Designing a minibinder against an imm11 family protein from Terrimonas ferruginea

A phenylalanine on one of the target's helices is the landmark of this site, with a methionine and a leucine further along and several lysines and arginines elsewhere on the surface. The target is an imm11 family protein from Terrimonas ferruginea, and the starting design is a 66-residue helical minibinder that meets it mainly through helix 1.

Target sequence: MTIFKLGTDFKYTDLTFIEKEDVRRFAGYKGQPIEAGASWTEEVFGLSHDQLQKGKVNDFDARCYAATLVVRQEFQEALEALLPGQVQCLPISIQEMTGKFIYVNVLNIVPAINLDGMDFKQSMEMLRGTDINFRLAAVKDQILFRDEKINNFYFCTDKFIDFAEANEIKGLKFDKAGEAR

Starting binder: MSKKAIEKLVLAKVIHFEEQLEYLNGGKPPTKQEVYDALADDVRDNYPEDIAERASAYAEENYLNA

The predicted pose of the binder on its target:
């Protein structure tokens, strides 16, 4: 069973953080529910000016950078139906773009990756490749998830790819991460 | 927190910042120093002092200076 890492389609313009502090803030989210309330700031992203000047397009629906998944708000209900109780959606905006977006915090943390018997260097090399060893029993029924050891990425199965294709969601990329056994 | 848990924390943070900082550098891979500095700042701000010091020391020895 193939497991994929969720990423961004480089055909489209990349997001930038408006405030440098938000890079670290978003890097700190680990899949626990965010206490957003009235203090949540929606104005997080802009578009890369250099990429726009080079002619990259910005008619994307979604972008994913590690565990930072941004999707047009119109897909929120479908995502929540696909992943009941497994996602937290928070409103965000992208400067220079019309329409509403959400930040998708995946709350589903799975003991997916097997690092047993590996040292630090071996683990880094495996995680950078396309041959990550996944535990089949942990992932066989999963759709979109974080790993409990490597929780700063979103992994997915064919079920999420099928969902994205059925909804014609533009801007995501699915790279082979490894195999479950 | 065990020594293994520190190793796994450092591993996760290194991989995360390597990917995220590449994005911020317009697709250029970051240097090990840039990744280490981001990791050290992150653990200092988000973890108890003793865990942050152990993680930074581990990353310095096993990533930055490896």
């Amino acid at each position: 069973m193939t497991i994929f890492k969720l990423g961004t389609d480089f055909k489209y313009t990349d997001l930038t953080f408006i405030e440098k502090e938000d890079v670290r803030r978003f890097a700190g989210y680990k899949g626990q529910p965010i206490e957003a309330g009235a203090s949540w700031t929606e104005e997080v992203f802009g578009l890369s000016h250099d990429q726009l000047q080079k002619g990259k397009v910005n008619d994307f629906d979604a972008r994913c950078y590690a565990a930072t998944l941004v999707v047009r708000q119109e897909f929120q209900e479908a995502l929540e139906a696909l992943l009941p109780g497994q996602v937290q959606c928070l409103p965000i905006s992208i400067q220079e773009m019309t329409g509403k977006f959400i930040y998708v915090n995946v709350l589903n943390i799975v003991p997916a990756i097997n690092l047993d018997g590996m040292d630090f260097k071996q683990s880094m090399e495996m995680l950078r490749g396309t041959d990550i060893n996944f535990r089949l029993a942990a992932v066989k029924d999963q759709i979109l998830f974080r790993d409990e050891k490597i929780n700063n990425f979103y992994f997915c199965t064919d079920k999420f790819i099928d969902f994205a294709e059925a909804n014609e969601i533009k801007g995501l990329k699915f790279d082979k991460a490894g195999e479950a056994r | 927190m065990s020594k293994k848990a520190i190793e796994k924390l450092v591993l996760a943070k290194v991989i995360h910042f390597e990917e995220q900082l590449e994005y911020l550098n317009g697709g250029k891979p970051p240097t090990k120093q840039e990744v280490y500095d981001a990791l050290a700042d992150d653990v200092r701000d988000n973890y108890p002092e003793d865990i942050a010091e152990r993680a930074s020391a581990y990353a310095e020895e096993n990533y930055l200076n490896a």

Every structure here is predicted, and every verdict on binding is inferred from those predictions, with nothing measured.

1. The first mutant, N46L in binder helix 2, comes out behind the starting design in the prediction. N46 has no consistent target partner, yet with leucine the binder cannot be placed reliably. The contacts don't explain why, and the starting design remains the current lead.

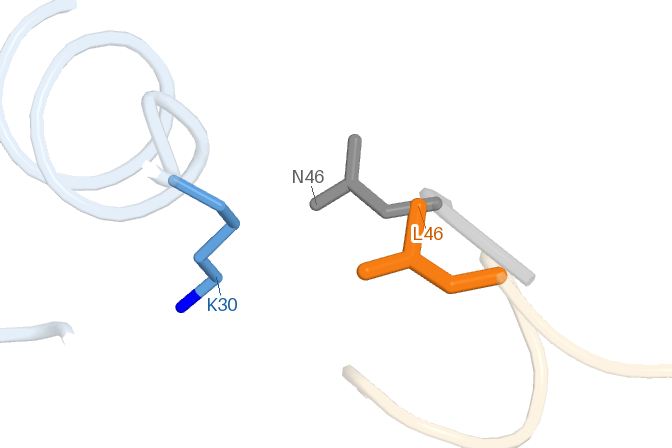
Binder edit N46L with target K30, showing the old side chain in gray, the new one in orange and the target in blue. Here and below, any dashes link polar atoms that lie close in one sampled model; the text counts only contacts that most of the models share.

2. K8I and H16Y, both in helix 1, together come out ahead. I8 rests against target K149, which K8 only grazed. Y16 keeps the histidine's contacts with target A27 and N152 and also reaches A66 and F153. A larger ring and the removal of a positive charge near K149 could each help, but this mutant can't separate them. Both edits are carried forward.

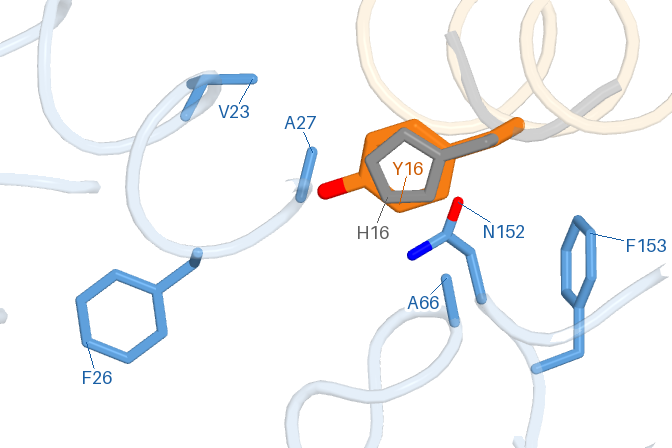
H16Y among target A27, A66, N152 and F153.

3. With E18L in helix 1, the design moves ahead of the current lead. A salt bridge to target R128 gives way to leucine packing, and binder I15 now touches R128 too. Arginine has a hydrocarbon stem beneath its charged tip, and covering it may be worth more here than pairing the charge. L18 stays.

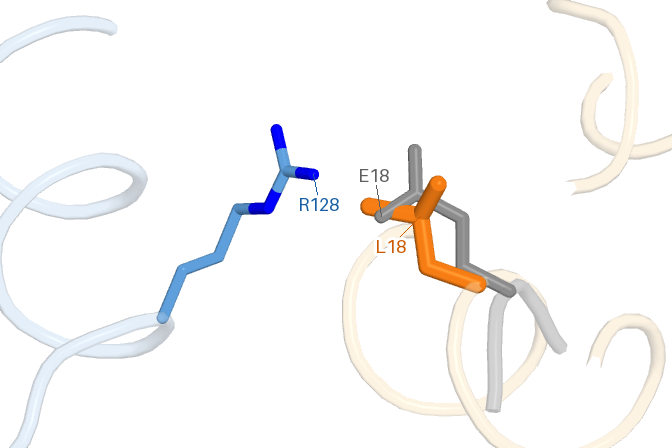
E18L beside target R128.

4. E19P, in helix 1, lands far behind in the prediction. In the current lead, E19 forms a salt bridge with target K5 and lies against F153. Proline loses the bridge and hardly reaches the ring. Having no backbone NH, it may also disturb the helix.

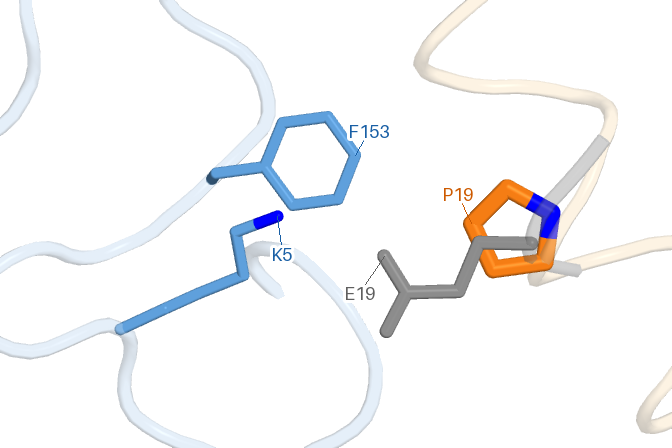
E19P with target K5 and F153.

5. V10W, earlier in helix 1, comes out far behind. Valine sits against target F120, the landmark phenylalanine, whereas the tryptophan mutant has no dependable predicted placement. The indole is plausibly too large for the space.

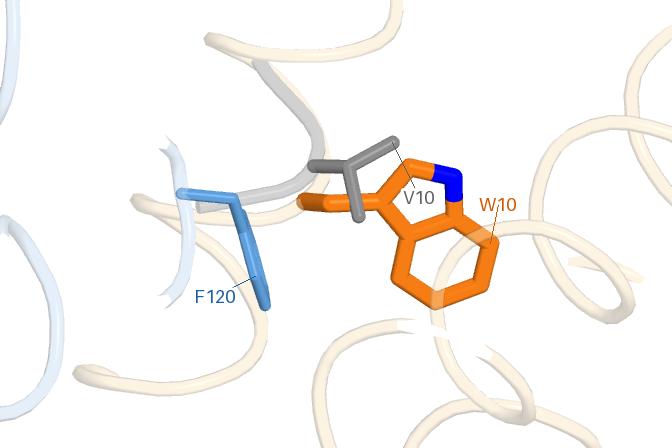
V10W next to target F120.

6. Pairing V10M with the loop edit G26W puts the mutant far behind. M10 only brushes target F120. W26 finds target D50 and Q51, where glycine had no regular contact, but binder Y23 loses its hydrogen bond to the backbone of target L15. The added surface apparently fails to offset these losses, though neither edit can be blamed alone.

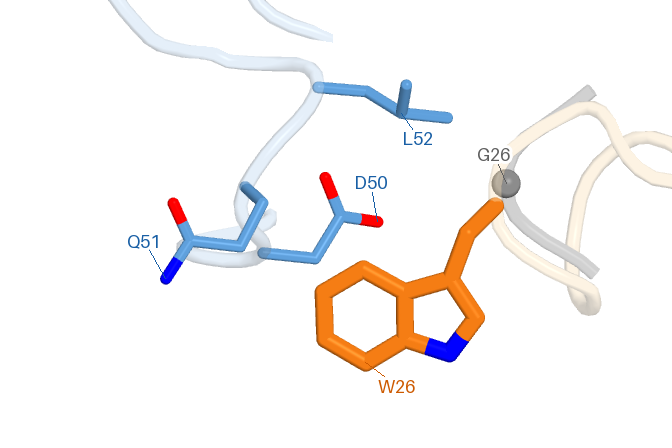
G26W with target D50, Q51 and L52.

7. L11Y, in helix 1, trails the current lead by a wide margin. Leucine nestles among target F120, S123, M124, L127 and I150, and with tyrosine no convincing complex emerges. This mostly nonpolar pocket probably has trouble accepting a rigid ring with a hydroxyl.

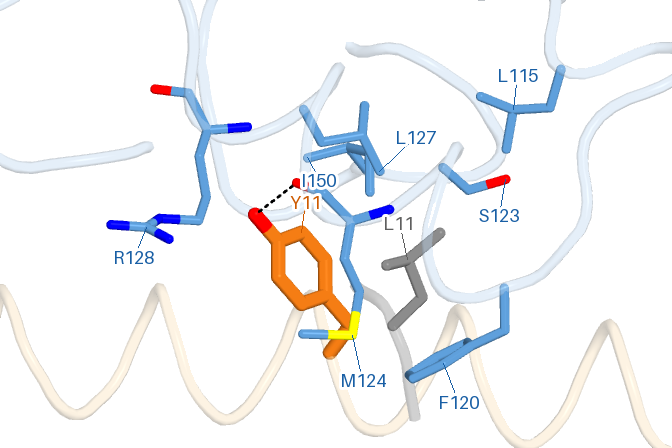
L11Y amid target F120, S123, M124, L127 and I150.

8. The prediction puts E19R far behind. Arginine hydrogen-bonds to the backbone of target L127 and R128 and touches R128 and F153, but the K5 salt bridge is replaced by positive charge close to both K5 and R128. The binder shifts, and its L24 meets target F17. Meanwhile binder K4 loses its hydrogen bond to the target M118 backbone, L18 leaves target R128, and Y23 leaves target D14. Charge repulsion is a likely cause.

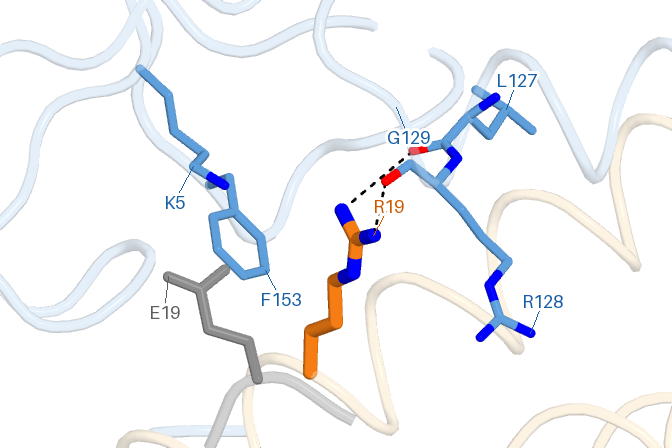
E19R with target K5, L127, R128 and F153.

9. V10D finishes far behind the current lead. The binder, whose valine lay against target F120, can no longer be positioned with confidence. Aspartate is close to valine in size, so the likely problem is a charge pressed against a nonpolar ring.

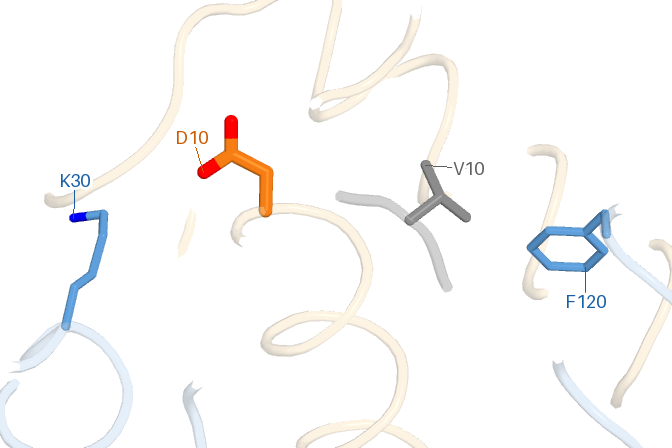
V10D overlaid on the earlier design's pose, with target K30 and F120.

10. V10T together with L11N also comes out far behind. The original pair covers the hydrophobic patch around target F120, and the mutant's placement is uncertain. Burying polar groups there is probably costly, although the share of each edit is unknown.

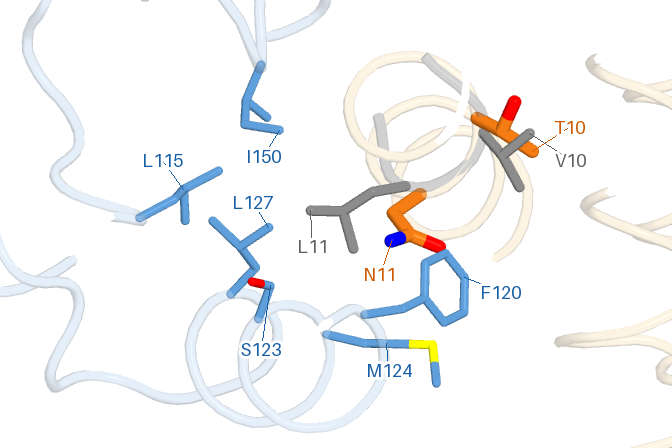
V10T and L11N overlaid on the earlier design's pose, with target F120, M124, L127 and I150.

11. Combining I8L and E19L leaves the design far behind in the prediction. L8 still meets target K149 and L19 still meets F153, but the K5 salt bridge is gone, the binder shifts, and its Q20 parts from target A66. I8L may contribute, yet all three replacements of E19 lose that bridge, which suggests the acid matters.

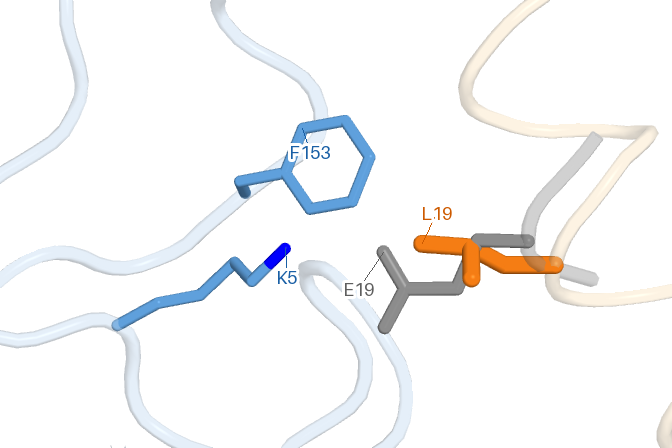
E19L alongside target K5 and F153.

12. D45Q, in helix 2, comes out behind. Aspartate forms a salt bridge with target R24, which neutral glutamine scarcely reaches. Binder D41 picks up a bridge to R24 instead, apparently without making up the difference.

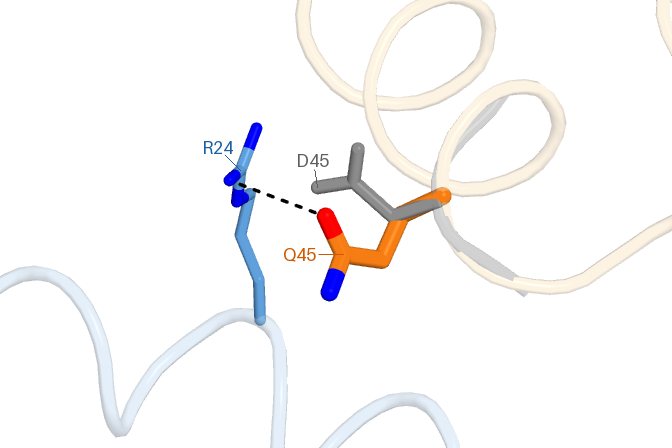
D45Q with target R24.

13. Y16Q in helix 1 plus E34Q in helix 2 falls far behind. Y16 lay against target A27, A66, N152 and F153, while E34 had no lasting contact, and the mutant yields no trustworthy arrangement. Loss of the ring is the more obvious suspect, but E34Q cannot be excluded.

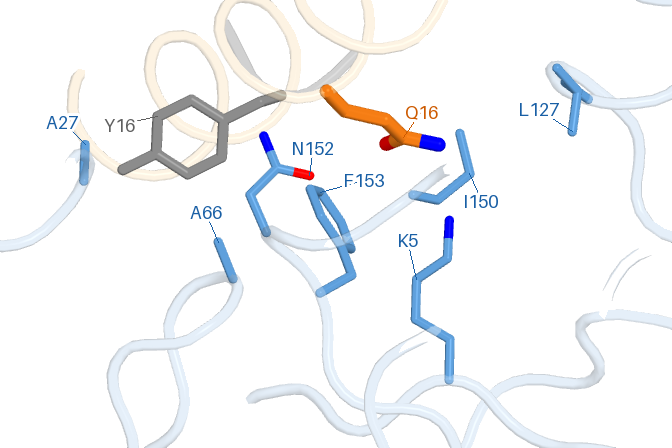
Y16Q with target A27, A66, N152 and F153.

14. L18M ends up behind the current lead. Methionine still leans on target R128, but binder Q20 loses contact with target A66, and binder Y23 with target D14. The branched, less flexible leucine may seat the helix better.

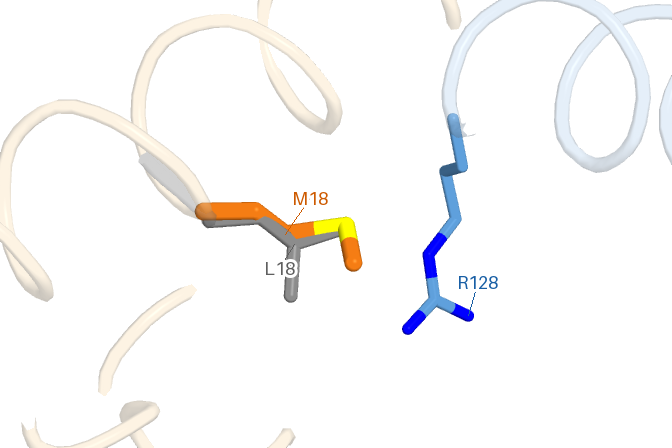
L18M beside target R128.

15. K3D, near the start of helix 1, comes out far ahead in the prediction. Neither residue holds a steady contact with the target, so the contacts offer no explanation. Aspartate often stabilizes the N-terminal end of a helix, and a more negative binder may suit this site's basic residues, but both ideas are conjecture. D3 joins the current lead.

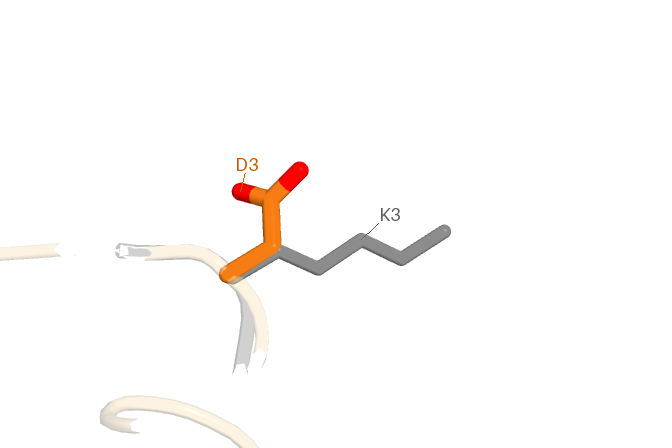
K3D, with no target residue near enough to draw.

16. Y16K and Y23F, both in helix 1, drop the design far behind. K16 hydrogen-bonds to the target A27 backbone and touches N152, but gives up A66 and F153. F23 keeps target L15 and Y65 and adds F17, while losing the hydrogen bond to the L15 backbone. Binder A12 also separates from target I150, and Q20 from target Y65 and A66. Either edit could be responsible.

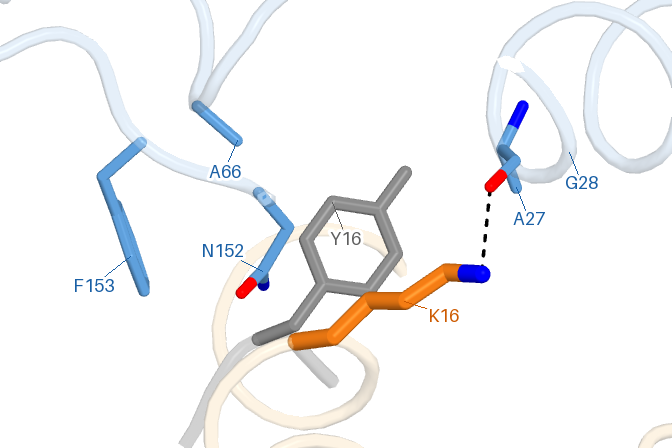
Y16K among target A27, A66, N152 and F153.

17. Y16H, which restores the starting residue, comes out far behind. Histidine retains target A27 and N152 but misses A66 and F153, and binder Q20 loses target Y65 and A66. This single edit shows that tyrosine matters to the prediction in its own right, probably through its longer reach.

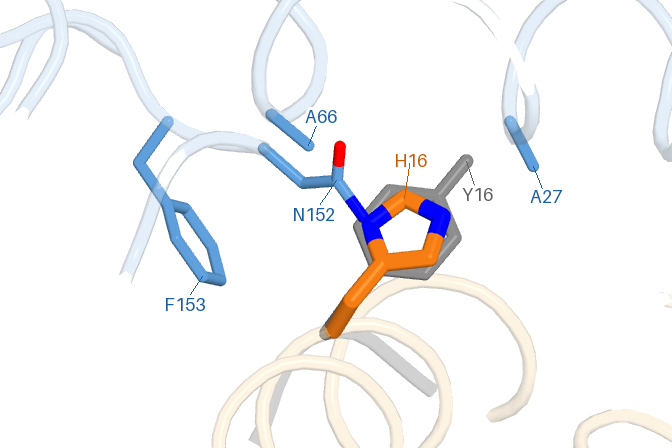
Y16H with target A27, A66, N152 and F153.

18. K4R and Y23L, at opposite ends of helix 1, together finish far behind. R4 keeps the hydrogen bond to the target M118 backbone and adds one to that of L115. L23 touches target F10 and Y65 but loses both packing and hydrogen bonding with L15. Binder N46 gains a hydrogen bond to the target R24 backbone and contact with G28. Both mutants that replace Y23 lose the L15 hydrogen bond, hinting at a role for the hydroxyl, though neither isolates it.

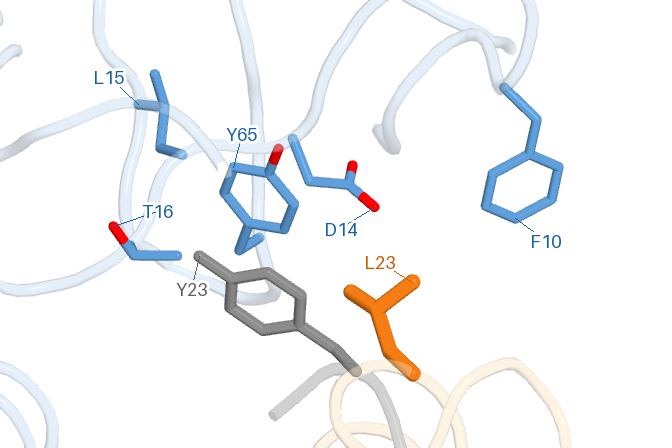
Y23L with target F10, L15 and Y65.

The best design overall is mutant 15, which carries K3D, K8I, H16Y and E18L. It comes out far ahead of the start in the prediction, with a confidently modelled interface.

Final binder: MSDKAIEILVLAKVIYFLEQLEYLNGGKPPTKQEVYDALADDVRDNYPEDIAERASAYAEENYLNA

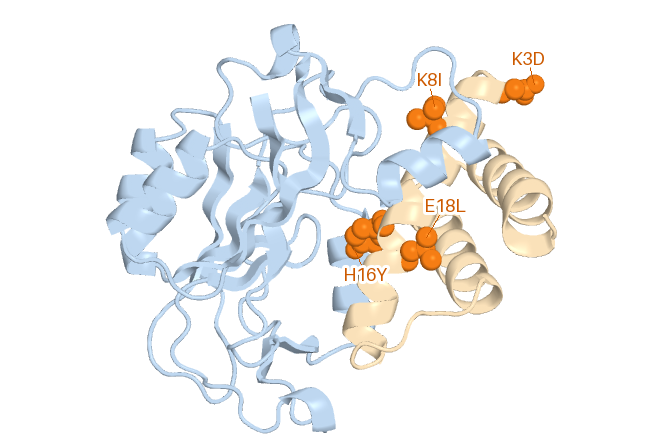
The final complex, with the target in pale blue, the binder in pale orange and the side chains changed from the start as orange spheres.

For this target, the predictions favor a helix with closely fitted aliphatic side chains: binder V10 against target F120, L11 in the pocket formed by F120, S123, M124, L127 and I150, and I15 and L18 along target R128. They favor tyrosine at binder position 16, reaching target A66 and F153, and acids at 19 and 45, paired with target K5 and R24. Aspartate at binder position 3 is favored despite having no steady contact. Binder I8 against target K149 and Y23 against target L15 and Y65 look worth keeping, though their support comes only from combined edits.

The predictions disfavor bulky or polar replacements at binder positions 10 and 11, proline or positive charge at 19, histidine at 16, methionine at 18, glutamine at 45 and leucine at 46. They also argue against trading the F120 packing or the K5 salt bridge for new contacts elsewhere.